# Shaping a nanobody against a Pseudomonas toxin

The starting design is a 118-residue nanobody that sets all three CDR loops against the toxin component of a Pseudomonas toxin-antitoxin system. None of these binders has been made or assayed, so every structure and binding effect is a prediction.

Target: MVNTTSKPRYDLRSMQRAAKEARGLTITPRARQDAENLGYDLPGIRSLVARLEPSDFDHVWILKDDRGRVKLDIEGKEIAMDVYSPWIEAPNGDRCRIYLKMKLTHNTFAITSIQSFHQKRK

Starting nanobody: QVQLVESGGGLVQPGGSLRLSCVDSRSLFSTFKTNWYRQAPGKERELVAALTPEGSTYYADSVKGRFTISRDNAKNTVYLQMRDLKPEDTAVYYCNLKILSPGGSDPWGQGTQVTVSS

The predicted pose of the binder on its target:
Amino acid sequence: MVNTTSKPRYDLRSMQRAAKEARGLTITPRARQDAENLGYDLPGIRSLVARLEPSDFDHVWILKDDRGRVKLDIEGKEIAMDVYSPWIEAPNGDRCRIYLKMKLTHNTFAITSIQSFHQKRK
Amino acid sequence: QVQLVESGGGLVQPGGSLRLSCVDSRSLFSTFKTNWYRQAPGKERELVAALTPEGSTYYADSVKGRFTISRDNAKNTVYLQMRDLKPEDTAVYYCNLKILSPGGSDPWGQGTQVTVSS
């Protein structure tokens, strides 16, 4: 396991700005279900992202194969995501720390992609 | 609605020390991250220190090595120990719990004034 106390790979304000736009946020089906189990709807997820602070950053997650080797995209670059782990009071009343894994992509416009949104294990 | 109450501010000479206190009657410091912010006249409020329930800390670069955040759960109190104070540390200091909920965060309190001058 690589030590991930390095700085985030993506600018937080840019991710927050993208996530405010209707087409600027995508969420995987599993992340969406996990958020709904905590009682979040889409506006709630957008509000949570908008209120993140740099001190909520936990580590950079890097995609690896089943042998632990770093997987590269077609340009030879690591596939990296930023994990934020804020302490929250969820809409369902749970008070917990979450694992919020996100990346920022740029095609025609900026998109914040939420890949994980679940309760963090102790 | 339970509020955080800040105290311990005052007038101090450059190089001096102060310890700020933040009291929460709800006993939530062991559950949520506690942030210390400051706001100088004409400037935006800035995060200066944070303490997680697990004990991890964050400090703004401008205060690293001079400020220490700590918690006493028995007293429902979080402290900000400030050493080697400088005129640019002059501000109103606020504590707040970082509660990310649909209803928003706790309201801001009145804070405690720290003035560093000769």
């Amino acid at each position: 396991m690589v030590n991930t106390t390095s700085k985030p790979r993506y600018d937080l304000r840019s991710m927050q700005r993208a996530a405010k736009e209707a087409r600027g946020l995508t969420i995987t089906p599993r992340a969406r279900q996990d958020a709904e189990n905590l009682g979040y709807d889409l506006p709630g997820i957008r509000s949570l992202v908008a209120r993140l602070e740099p001190s909520d950053f936990d580590h950079v997650w890097i995609l690896k194969d089943d042998r632990g080797r770093v997987k590269l995209d077609i340009e030879g670059k690591e596939i990296a995501m930023d994990v934020y782990s804020p302490w929250i009071e969820a809409p369902n009343g749970d008070r917990c720390r979450i694992y919020l894994k996100m990346k920022l992509t740029h095609n025609t416009f900026a998109i914040t992609s939420i890949q994980s949104f679940h309760q963090k294990r102790k | 609605q339970v509020q955080l109450v800040e105290s311990g501010g005052g007038l101090v000479q450059p190089g001096g020390s102060l310890r700020l206190s933040c009291v929460d009657s709800r006993s939530l410091f062991s559950t949520f991250k506690t942030n210390w912010y400051r706001q100088a006249p004409g400037k935006e409020r800035e995060l200066v220190a944070a303490l997680t329930p697990e004990g991890s800390t964050y400090y703004a670069d401008s205060v690293k090595g001079r400020f220490t955040i700590s918690r006493d759960n028995a007293k429902n109190t979080v402290y900000l120990q400030m050493r080697d104070l400088k005129p640019e540390d002059t501000a109103v200091y606020y504590c707040n719990l970082k509660i990310l909920s649909p209803g928003g965060s706790d309201p801001w309190g009145q804070g405690t004034q720290v003035t560093v001058s000769s």

Numbering runs sequentially along each chain, with no antibody scheme. In CDR1, F32 lies across target W87, I88, E89 and R95, while CDR2 meets target W87 through P53 and E54. In CDR3, L100 nestles among target L48, R51, P86 and I88. Binder K33, N35, Y37 and K98 face an acidic patch around target E53 and D56.

Each design is built on the baseline, the best design so far, and compared with it. Swaps carry forward only when the baseline changes.

## E54G+K98P

E54G+K98P is predicted to impair binding. Binder E54 forms a salt bridge with target R97, and binder K98 forms one with target E53. The swaps remove both charges, and proline also constrains the CDR3 backbone. The design cannot be placed reliably on the target, and neither swap can be blamed alone.

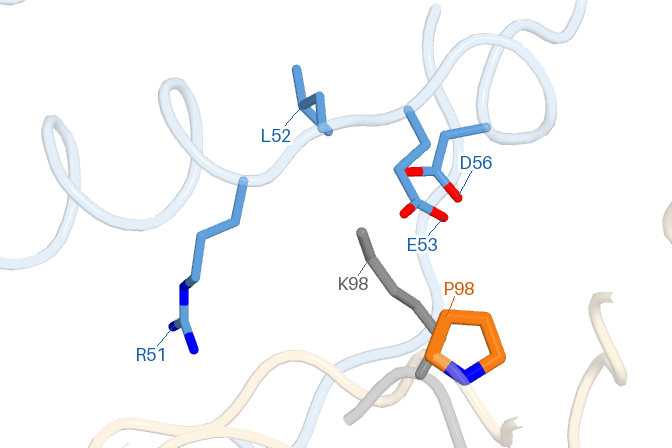
K98P beside target R51, L52, E53 and D56, with the old side chain gray, the new one orange and target residues blue. Only one of the repeated predictions is pictured each time, with dashes for its possible hydrogen bonds; the discussion ignores those that don't recur across predictions.

## S101I

If S101I is tested, it should come out behind the baseline. In CDR3, S101 touches target E89 and hydrogen-bonds through its backbone to target R51. A branched, greasy isoleucine may fit poorly here, though the new arrangement is too uncertain to tell.

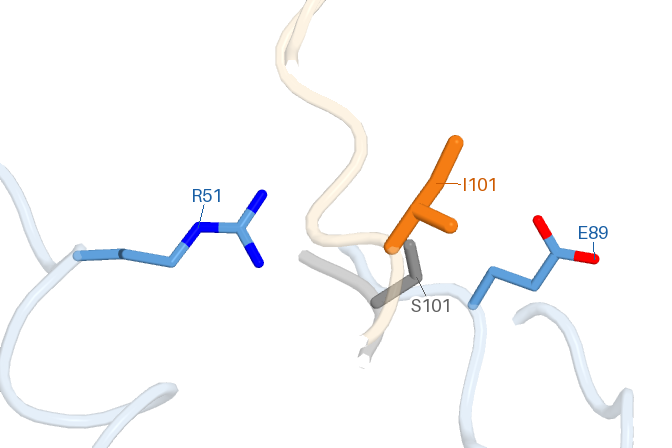
S101I with target R51 and E89.

## N35I

N35I: a worse binder, by prediction. Binder N35 hydrogen-bonds to target E53, which an isoleucine side chain cannot do. No dependable structure emerges, but placing hydrocarbon beside a carboxylate is a plausible cost.

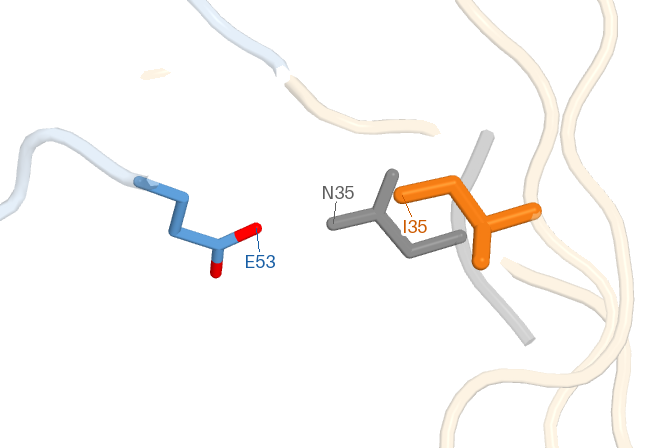
N35I near target E53.

## K98R

In this model, K98R appears to leave the nanobody better at binding. Arginine keeps lysine's hydrogen bond to the target R51 backbone and its salt bridge to target E53, and adds another to target D56. Its broad guanidinium group probably suits the paired acids. Binder K33 gives up target D56, binder N35 loses its hydrogen bond, and binder K33 and T52 settle against target W87. This design becomes the baseline.

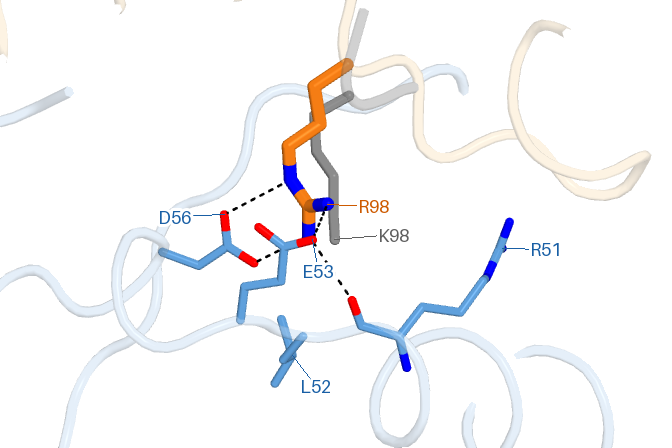
K98R among target R51, L52, E53 and D56.

## S56Y+L100Y

S56Y+L100Y is expected to weaken binding greatly. Binder Y100 keeps leucine's neighbors and hydrogen-bonds to target D56, but loses the backbone pairing with target E89, perhaps because the ring displaces the loop. In CDR2, S56 only grazes target M1, and Y56 finds no lasting partner. Either swap could contribute.

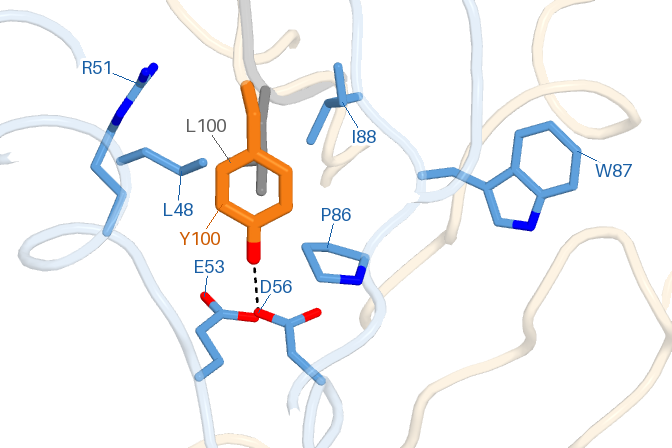
L100Y with target L48, R51, D56, P86 and I88 among its neighbors.

## K33R

K33R should bind less well than the baseline. Binder R33 retains the hydrogen bond to target S55 but trades contact with target W87 for a salt bridge to target E53. Binder T31 and T52 also leave target R95 and W87, respectively. The extra charge pair apparently does not repay the lost packing.

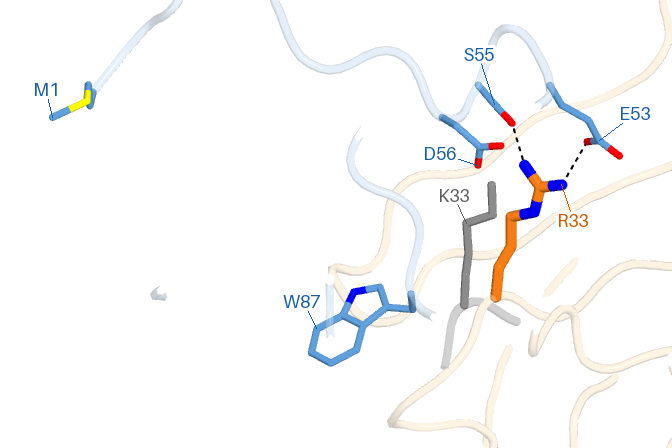
K33R with target M1, E53, S55, D56 and W87.

## L28M+T57D

L28M+T57D: weaker predicted binding. Binder position 28 merely brushes target R95 with either side chain, and binder position 57 stays off the interface. Binder K33 loses target W87 while binder I99 gains target E89, but these contacts do not clearly explain the result.

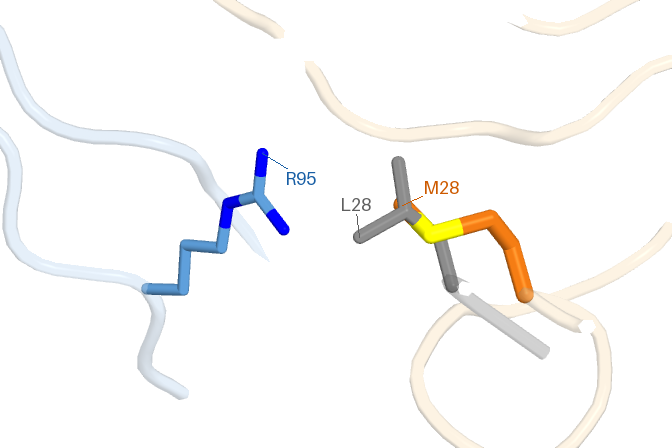
L28M near target R95.

## L51W

As modelled, L51W leaves the nanobody worse at binding. Neither residue at this CDR2 position holds the target, yet binder F32 loses target I88, and binder K33 and T52 lose target W87. The bulky indole may disturb the loops from behind.

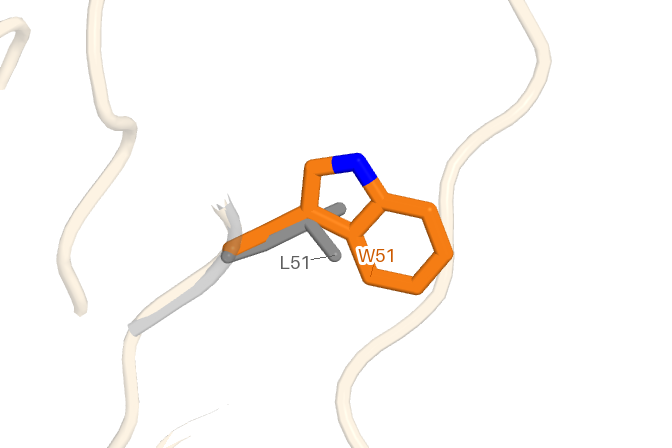
L51W, with the old binder laid onto the new pose and no target residue close enough to draw.

## L28I+P53F

L28I+P53F is computed to impair binding. Binder F53 keeps proline's contact with target W87 and reaches target R95, which binder position 28 no longer skims. The whole nanobody shifts, bringing CDR3 to target G39 and Y40 and drawing binder L100 off target L48. That reseating may outweigh the added contacts.

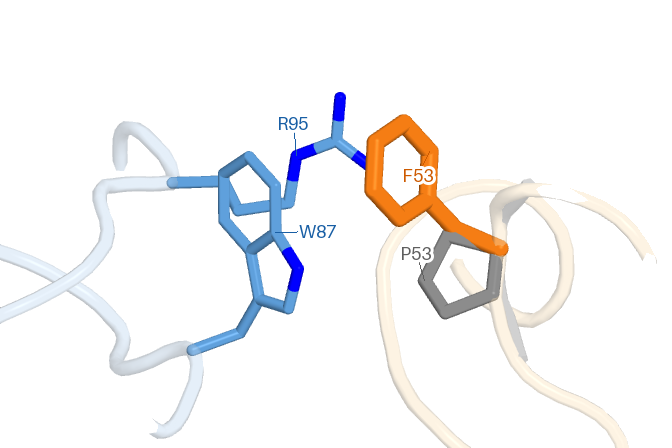
P53F with target W87 and R95, the old binder overlaid on the new pose.

## R98Y

If R98Y is tested, it should fall far behind the baseline. A neutral phenol cannot replace arginine's salt bridges to target E53 and D56. The resulting complex is too uncertain to read, but this lone swap suggests that positive charge matters here.

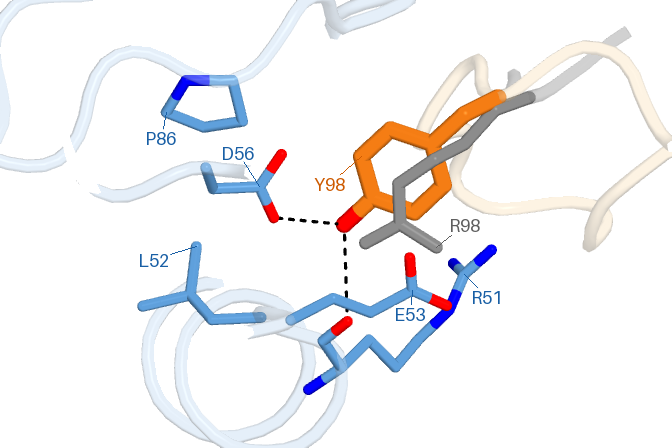
R98Y among target R51, L52, E53, D56 and P86.

## F32V+T52S

F32V+T52S: a poorer binder in the model. Binder F32 covers target W87, I88 and R95, whereas valine scarcely reaches the last of these. Binder S52, lacking threonine's methyl, only grazes target W87. Both swaps shrink side chains, probably leaving this surface less well covered.

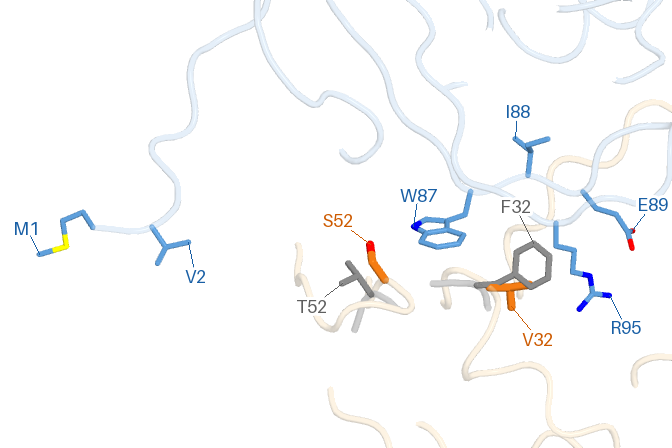
F32V+T52S with target residues including W87, I88, E89 and R95.

## P53G+R98Q

In this model, P53G+R98Q appears to make binding much worse. Binder G53 loses proline's contact with target W87. Binder Q98 hydrogen-bonds to target D56 but gives up arginine's salt bridges and its hold on the target R51 backbone. Packing and charge go together, so their costs cannot be separated.

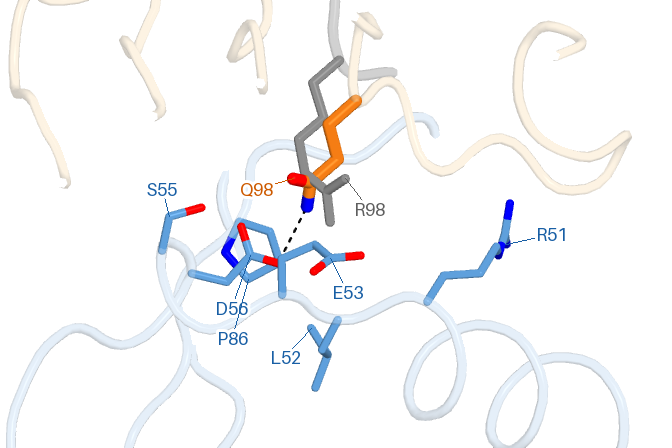
R98Q with target residues including R51, E53, S55 and D56.

## S56T+S101F

S56T+S101F is predicted to impair binding severely. Binder F101 retains serine's contacts with target R51 and E89, and binder T56 loses only a faint touch on target M1. Elsewhere, binder T31 and P102 leave target R95 and A90 while new polar contacts form. These modest changes do not explain so large a drop.

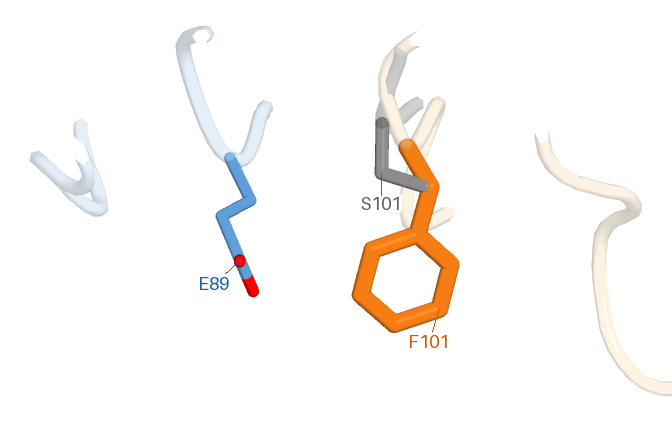
S101F beside target E89.

## E54D+T57H

If E54D+T57H is tested, it should come out ahead of the baseline. In the baseline, binder E54 rests against target W87 without its original salt bridge to target R97. The shorter D54 makes both contacts, perhaps by positioning its carboxylate better. Binder position 57 still has no steady partner, although an indirect contribution remains possible. Both swaps join the baseline.

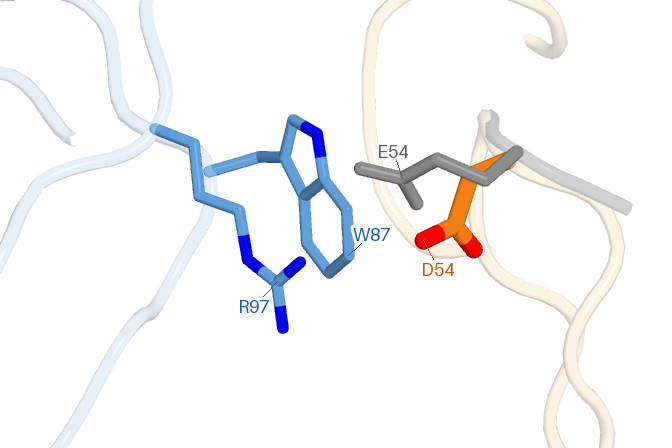
E54D with target W87 and R97.

## P53R+P102S

P53R+P102S: a far worse binder, by prediction. Binder R53 still meets target W87, but its neighbors T52 and D54 no longer do. Binder S102 keeps target P91 and loses target A90. Proline restricts backbone motion, so these swaps may loosen both loops.

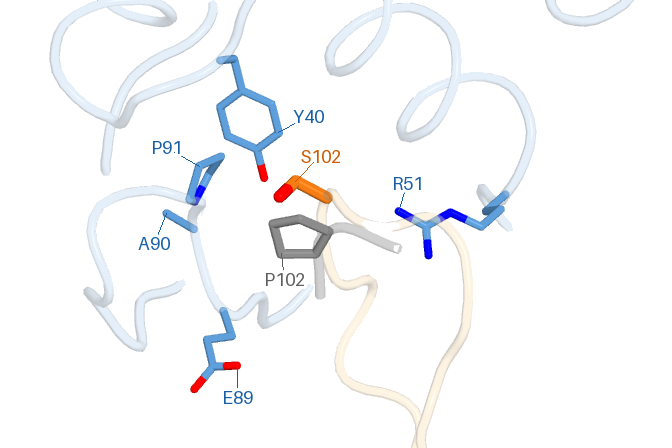
P102S with target Y40, R51, E89, A90 and P91.

## R98G+D106W

As modelled, R98G+D106W leaves binding far weaker. Glycine abandons the salt bridges to target E53 and D56, and tryptophan removes the one from binder D106 to target R51. Binder K33, N35 and Y37 pick up contacts with the acidic patch, apparently without making up the loss.

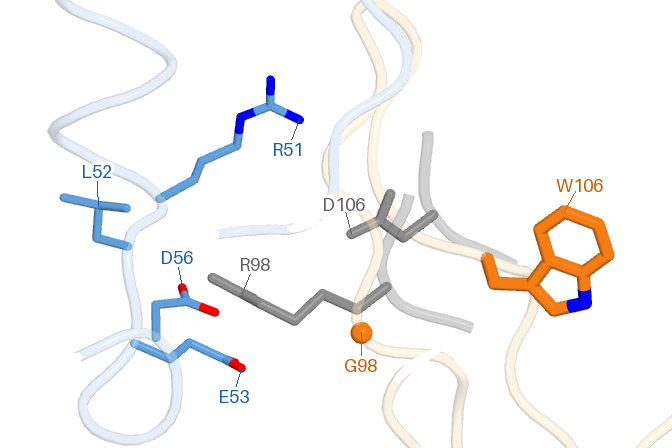
R98G+D106W with target R51, L52, E53 and D56.

## F32L+T52V

F32L+T52V is expected to reduce binding. Binder L32 holds target W87 and I88 but misses target E89 and R95, which phenylalanine reaches. Binder V52 touches target W87 as threonine does. Both this design and F32V+T52S hint that the broad ring matters, though neither isolates it.

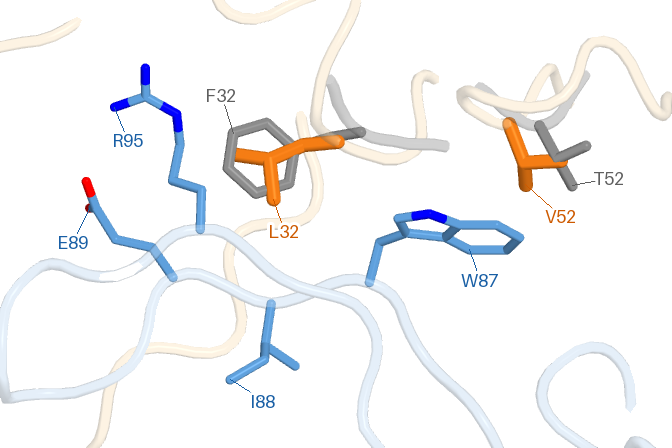
F32L+T52V with target W87, I88, E89 and R95.

## S101A+G104E

S101A+G104E should bind better than the baseline. Binder A101 loses contact with target E89 but keeps its backbone hydrogen bond to target R51. Binder E104 adds another backbone bond to that arginine, which glycine hardly meets. Its negative charge may also suit the neighborhood, though it forms no salt bridge and neither swap earns sole credit. Both join the baseline.

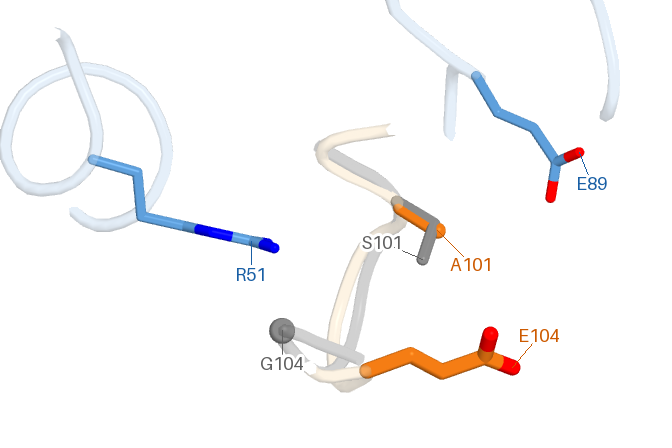
S101A+G104E with target R51 and E89.

## E54D+T57H+K98R+S101A+G104E

The best design overall combines these swaps. It is predicted to bind far better than the start, with moderate confidence in its interface.

Final nanobody: QVQLVESGGGLVQPGGSLRLSCVDSRSLFSTFKTNWYRQAPGKERELVAALTPDGSHYYADSVKGRFTISRDNAKNTVYLQMRDLKPEDTAVYYCNLRILAPGESDPWGQGTQVTVSS

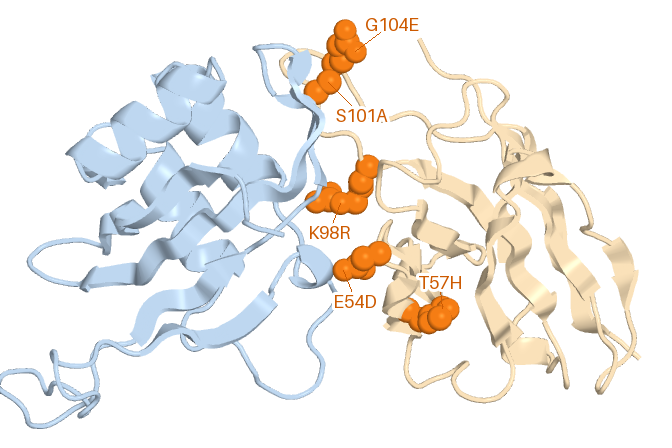
The final complex, with the target pale blue, the binder pale orange and side chains that differ from the start as orange spheres.

## What this target wants

The predictions most clearly favor arginine at binder position 98, spanning target E53 and D56, with binder K33 and N35 retained nearby. Around target R51, they favor a CDR3 that offers backbone hydrogen bonds and acidic side chains: a small residue at 101, glutamate at 104 and aspartate at 106.

Along target P86 to R97, the favored binder supplies an aromatic F32, an aliphatic L100, T52 and prolines at 53 and 102, with D54 pairing with target R97. These preferences are more tentative, because they rest on paired swaps.

In the binder, the predictions argue against neutralizing position 98, shrinking 32, replacing those prolines or adding bulk at 51, 100 or 101. They also suggest that a new hydrogen bond or salt bridge is no gain in itself, and must be weighed against the contacts it displaces.